# Antibody Fv designs against a RelE/ParE family toxin

The target was a type II toxin-antitoxin system RelE/ParE family toxin from Algoriphagus.

Target sequence: MKVVITKQALESLKDTLDFYIKEVGIPKVTVRKIKSNLLASCKKLSSEPFLGQEEPMLSFLNLGHRRIIEGNFKIVYRVVENQVIVTDFFDTRRNPSKTKV

Starting heavy (HC) and light (LC) chains, each numbered sequentially: VH: EVQLVESGGGLVQPKGSLKLSCAASGFTFGLYLMNWVRQAPGKGLEWVARIEDILDDYVTYYADSVKDRFTISRDDSQSMLYLQMNNLKTEDTAMYYCVRENEQYWGQGTSVTVSS VL: DIQMTQSPASLSASVGETVTITCRASGNINNYLAWFQQKQGKSPQLLVYNANTLADGVPSRFSGSGSGTQYSLKINSLQPEDFGSYYCQHESDTSLTFGGGTKLEIK

Predicted starting complex, target first:
Amino acid sequence: MKVVITKQALESLKDTLDFYIKEVGIPKVTVRKIKSNLLASCKKLSSEPFLGQEEPMLSFLNLGHRRIIEGNFKIVYRVVENQVIVTDFFDTRRNPSKTKV
Amino acid sequence: EVQLVESGGGLVQPKGSLKLSCAASGFTFGLYLMNWVRQAPGKGLEWVARIEDILDDYVTYYADSVKDRFTISRDDSQSMLYLQMNNLKTEDTAMYYCVRENEQYWGQGTSVTVSS
Amino acid sequence: DIQMTQSPASLSASVGETVTITCRASGNINNYLAWFQQKQGKSPQLLVYNANTLADGVPSRFSGSGSGTQYSLKINSLQPEDFGSYYCQHESDTSLTFGGGTKLEIK
């Protein structure tokens, strides 16, 4: 099954990783490892699209959002028309109400 | 599986030009930075150039020895990395490797010989 | 710019011996260091990353250690398949820097 990462999800990831580098001062090489681990977890969804649990924070939308956990992140996705659509990379140390759809 | 396959090497005269290609598969190419690394015959490894991924706006970096002569580029839609080499010198003679960020995946290399 | 000084440049050892290869950085590299093995005619292969973490599939007889500016690769109980060249490598935010290499010959 093809895994598609939305532009919104990539922008969310970029914003968080940029914050780690620029404001927290985490070395760029460390931040790249975090990114790589997130991408490897997304790749697992190509063969196991239902690996993730239903996402409780988005259940009110009734759109079938699921999540998997990688480190401090939720990877939020949906399975639509034989594709996995990754909609957000959410840092779980943040306010959960900001998780994107 | 991750695969990187270089091509485009060959024999070229000094001051000539050559364009190397690297075909990537088995990963989401556009989300990883890429490097070119070279190895002259019987010598050690030398970093040549880097291109960032889309998350870092494709920023490029070059070793001083190749700056202003070589151009690294990528086509994420085709999962291709390139190295345009201009004004070639005999000291550019080497095996050229395509190298992915993290886990340090390497291709098999493509040979460039710069000789009269 | 960080420079990496690797020693020795060449080393001969017998099967079953323990060898150590060292890398010195011109400044603190905070364990952003990897070790590679290159067999003749082949591409380099990752052995150790982050100074002391073994890559997947690498035998436990390999180990990395060090901090700051001084790092080592140790190969316990040397096997015939371990001959070849070894490189340390530092990854910075912008570039890669390699040590000069160590040629390991098995006798």

Every structure and outcome here was computed, and none was measured.

## The HC loops and the target's basic helix

Trial 1 combined HC D57N, E101S and N102S, and gave a poorer predicted binder than the start. HC E101 had rested against target R32 and formed a salt bridge with K35, while HC N102 had hydrogen-bonded to target S36. The short serines kept neither role. HC D57 had only grazed target K14, so the CDR-H3 losses seemed the likelier cause, though no replacement was isolated.

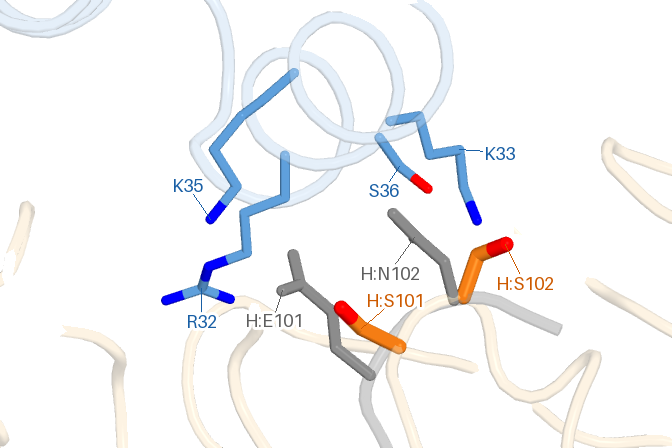
HC N102S and E101S near target R32, K33, K35 and S36, with old side chains gray, new ones orange and target residues blue. Throughout, dashed lines are the polar contacts of just the one model drawn; the text goes by what most predictions agree on, which may be fewer bonds.

In trial 2, HC L55S and D56N made predicted affinity fall sharply. In CDR-H2, HC L55 had lain against target K14 and K35, with a backbone hydrogen bond to K14. HC D56 had paired with target K28, despite sitting near the like-charged D18. The variant had no reliable docking, perhaps because it shed both nonpolar surface and a useful charge.

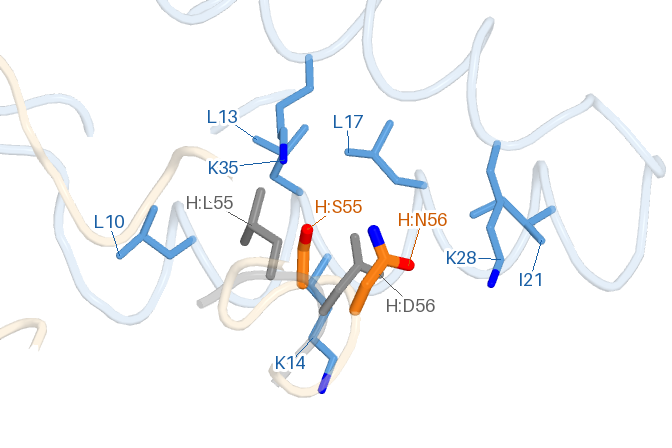
HC L55S and D56N with target L10, K14, K28, K35 and nearby residues.

HC L55Y with LC Y32M and E91F, trial 3, ranked far lower. LC Y32 had covered target P27 and V29 and hydrogen-bonded to T30, and LC E91 had touched V29. Methionine lacks the ring and hydroxyl, and the new aromatics may have crowded their sites, but the complex was too uncertain to tell.

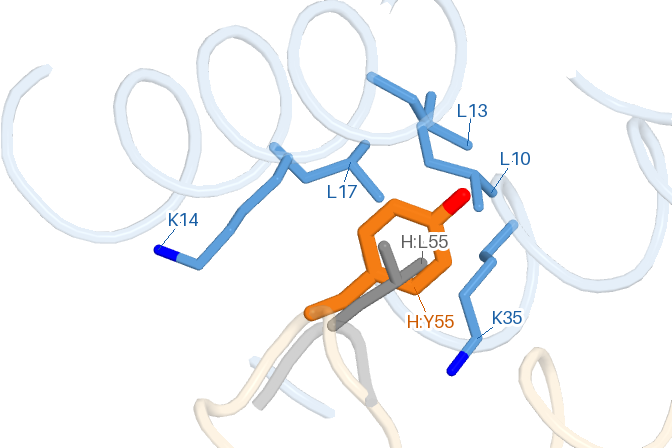
HC L55Y beside target L10, L13, K14, L17 and K35.

Trial 4, HC D56S and E101I, was predicted to be harmless, and the start remained the best design so far. The salt bridges to target K28 and K35 disappeared, as did the bond from HC N102 to target S36. Meanwhile, LC E91 paired with target R32 and HC L55 reached target L10. These gains may have compensated, and neither replaced acid appeared indispensable.

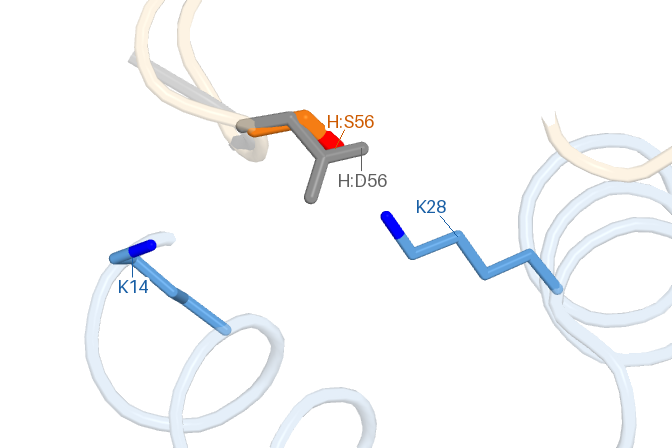
HC D56S with target K14 and K28.

For trial 5, HC L31I, L55S and E101R were predicted to be very harmful, leaving no dependable pose. In CDR-H1, HC L31 had nestled against target L10 and L39, its backbone bonded to K35. Isoleucine's branching may have fitted poorly, and arginine put a positive charge where target R32 and K35 had been. However, HC L55S had already featured in a large loss.

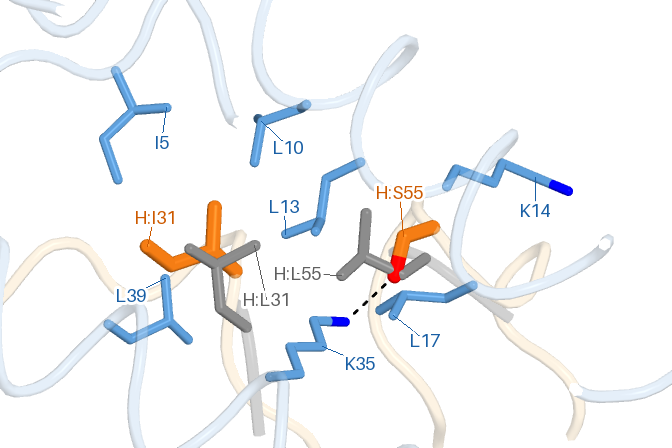
HC L31I and L55S with target L10, K14, K35, L39 and their neighbours.

Trial 6 joined HC L33R and L55S with LC D93V and was greatly inferior by the score. HC L33 had leaned on target R32, where arginine would risk repulsion. Valine could not make the side-chain hydrogen bond from LC D93 to the backbone of target K28. No placement was trustworthy, as with every variant containing HC L55S.

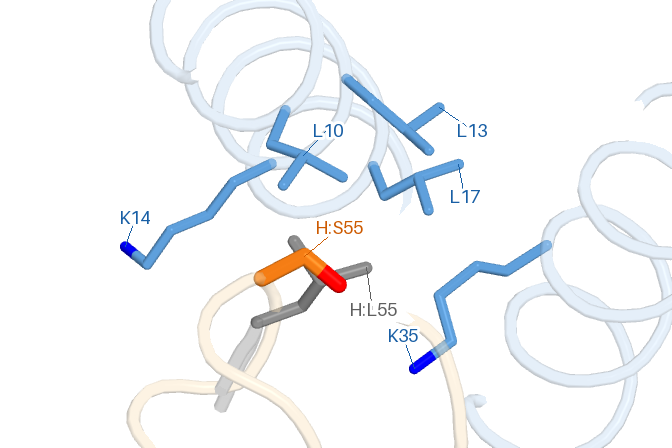
HC L55S near target L10, L13, K14, L17 and K35.

Predicted affinity fell in trial 7, with HC L55Q, D57Y and E101L. The glutamine preserved the contacts with target K14 and hydrogen-bonded to the backbone of L10, but no longer lay against K35. Neither the tyrosine nor the new leucine engaged the target. As in trial 4, LC E91 found target R32 and HC N102 released target S36. Glutamine's longer chain may have substituted for leucine better than serine could, although the accompanying replacements differed.

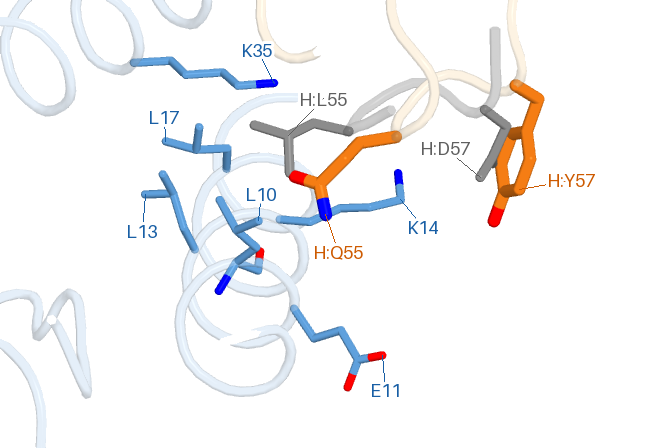
HC L55Q and D57Y with target L10, E11, K14, K35 and adjacent residues.

## CDR-H3 and the surrounding loops

Trial 8 introduced HC R100P with LC Y32K and Y49N, producing a much poorer predicted binder with no credible pose. Only LC Y32 had made steady contacts, and lysine offered no ring for target P27 and V29. Proline may also have distorted CDR-H3.

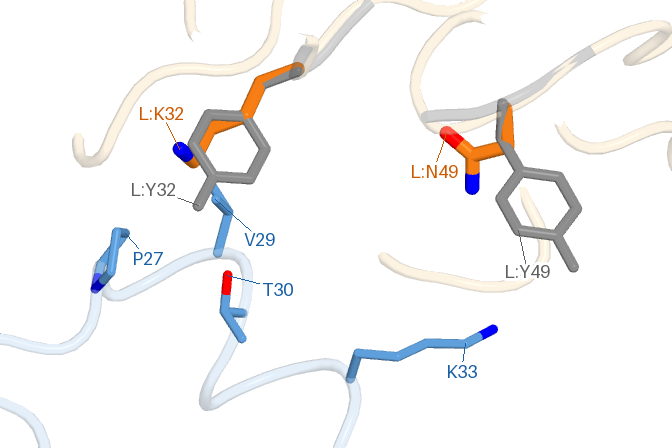
LC Y32K and Y49N, overlaid on the earlier pose, near target P27, V29, T30 and K33.

With HC I54K and Q104E in trial 9, predicted affinity rose, and this became the best design so far. Neither original residue had held the target. The new glutamate formed a salt bridge with target K33, while the lysine merely brushed L10. The pose shifted, bringing HC Y32 against target K35 and S36, with a hydrogen bond to S36. HC L33 and E52 lost their hold on target R32, and HC D56 left target K28. The new charge pair plausibly helped, but its effect was not separated from the lysine's.

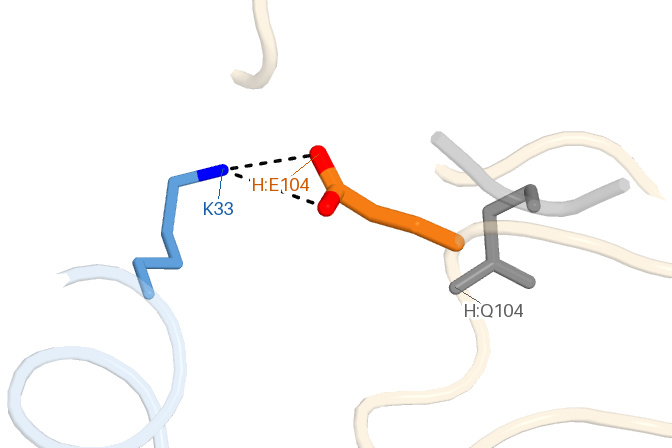
HC Q104E and target K33.

Trial 10 added HC E52D and E103F and LC T94N, and ranked higher again, so these replacements were carried forward too. None of the positions had steady target contacts before or after. Elsewhere, LC D56 gained a salt bridge with target K33, and HC N102 lost a hydrogen bond to target R32. The contacts did not directly explain the improvement, which may have reflected loop shape.

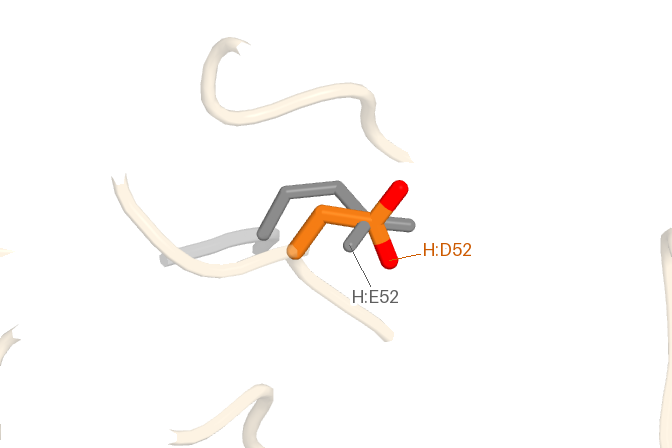
HC E52D, with no target residue close enough to draw.

HC F27W and N102Y with LC E91W ranked far below that design in trial 11, and the binding mode became uncertain. HC N102 had been tucked against target V29 and R32, bonded to the backbone of V29, and LC E91 had paired with R32. Large rings probably suited this spot poorly, and tryptophan removed the charge. HC F27 had only skimmed target K43.

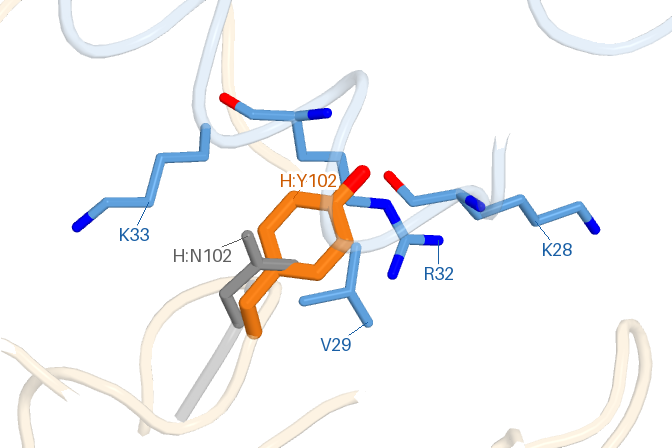
HC N102Y, overlaid on the earlier pose, among target K28, V29, R32 and K33.

Trial 12 tested HC L33I and R50Q with LC D56E, left predicted affinity about level, and was not kept. Isoleucine, like leucine, scarcely reached target R32, and glutamine removed a positive charge near it. The longer LC glutamate lost the salt bridge to target K33, while HC L55 gained contact with target L10. Gains and losses may have cancelled.

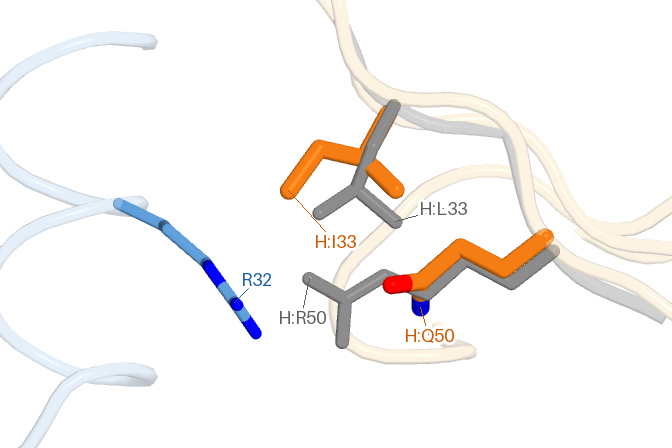
HC L33I and R50Q beside target R32.

In trial 13, HC K54M, E101Y and N102Y were inferior by the score. Methionine made only glancing contacts. HC Y101 lay against target R32 and S36 without the salt bridge to K35, and HC Y102 met target K33 instead of V29 and R32. In the shifted pose, HC L31 and Y32 lost their hydrogen bonds to target K35 and S36, respectively. New salt bridges from HC D52 to target K28 and R32 apparently did not compensate.

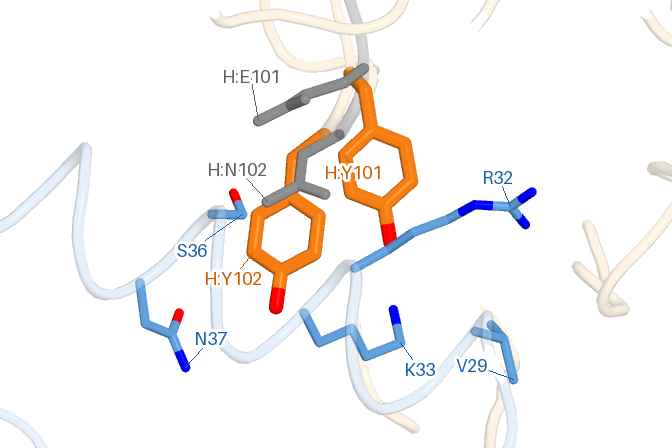
HC E101Y and N102Y near target V29, R32, K33, S36 and N37, with the old binder overlaid on the new pose.

## CDR-H1 and the LC edge

Trial 14, HC G26A, L31R and L33Y, was predicted to be strongly harmful and could not be docked with certainty. HC G26 and L33 had been marginal contacts, whereas HC L31 had sat against target L10 and L39. Putting a charge on that hydrophobic patch, beside target K35, seemed the likeliest problem.

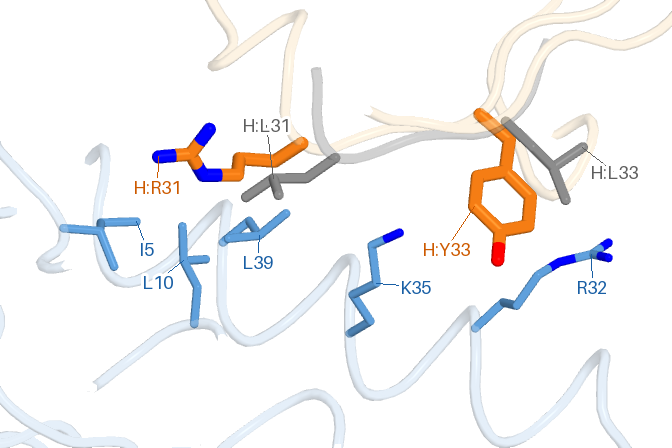
HC L31R and L33Y with target I5, L10, R32, K35 and L39.

HC R100P with LC Y32G and N50W made a far poorer predicted binder in trial 15. Glycine gave up most of the contact with target P27. Tryptophan spread over target I26, P27 and T30 but lost the asparagine's hydrogen bond to T30. Proline replaced an arginine that had hardly touched the target, yet may have reshaped CDR-H3: HC N102 traded its bond to target V29 for one to S36, and HC Y32 lost its bond to S36. Added contacts from HC E101 to target R32 and K35 did not rescue the design.

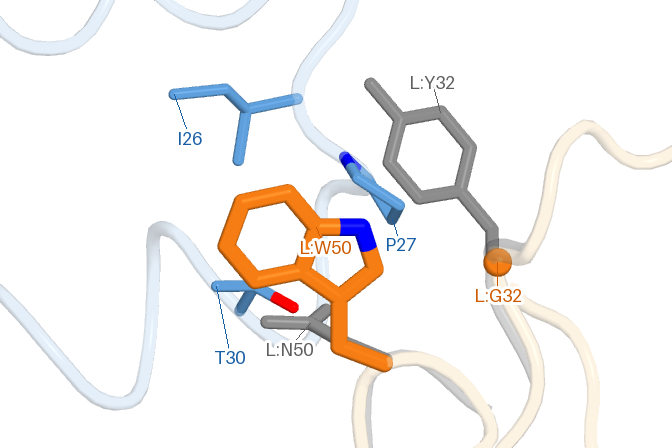
LC N50W and Y32G by target I26, P27 and T30, with the old binder overlaid on the new pose.

## The resulting interface

The best design overall came from trial 10 and carried HC E52D, I54K, E103F and Q104E with LC T94N. It was a far better predicted binder than the start, with a confidently modelled interface.

Final sequences: VH: EVQLVESGGGLVQPKGSLKLSCAASGFTFGLYLMNWVRQAPGKGLEWVARIDDKLDDYVTYYADSVKDRFTISRDDSQSMLYLQMNNLKTEDTAMYYCVRENFEYWGQGTSVTVSS VL: DIQMTQSPASLSASVGETVTITCRASGNINNYLAWFQQKQGKSPQLLVYNANTLADGVPSRFSGSGSGTQYSLKINSLQPEDFGSYYCQHESDNSLTFGGGTKLEIK

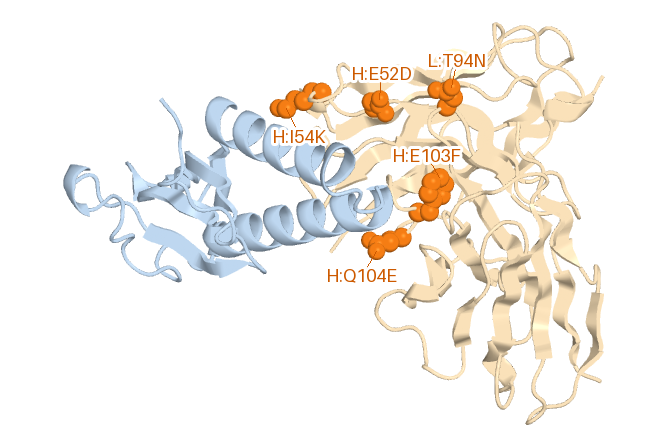
The final complex, with the target pale blue, the binder pale orange and side chains that differ from the start as orange spheres.

The predictions favored acidic side chains facing this target's lysines and arginine. HC D53 and E101 met target K35, HC D56 met K14, LC D93 met K28, LC E91 met R32, and HC E104 and LC D56 met K33. Some of these pairs could be traded for other contacts without a predicted cost.

They also favored leucine at HC 31 against target L10 and L39, and at HC 55 against target K14. Tyrosines suited HC 32, along target K35, S36 and L39; LC 32, over target P27; and LC 49, by target V29 and K33. Compact asparagines at HC 102 and LC 50 supplied hydrogen bonds to target V29 and T30.

The predictions disfavored variants that replaced HC L31, HC L55 or LC Y32, or that placed proline at HC 100, bulky rings at HC 102 or LC 91, or new arginines near target R32 and K35. Because replacements always came in groups, these cautions apply to combinations, and each position's share remained an inference.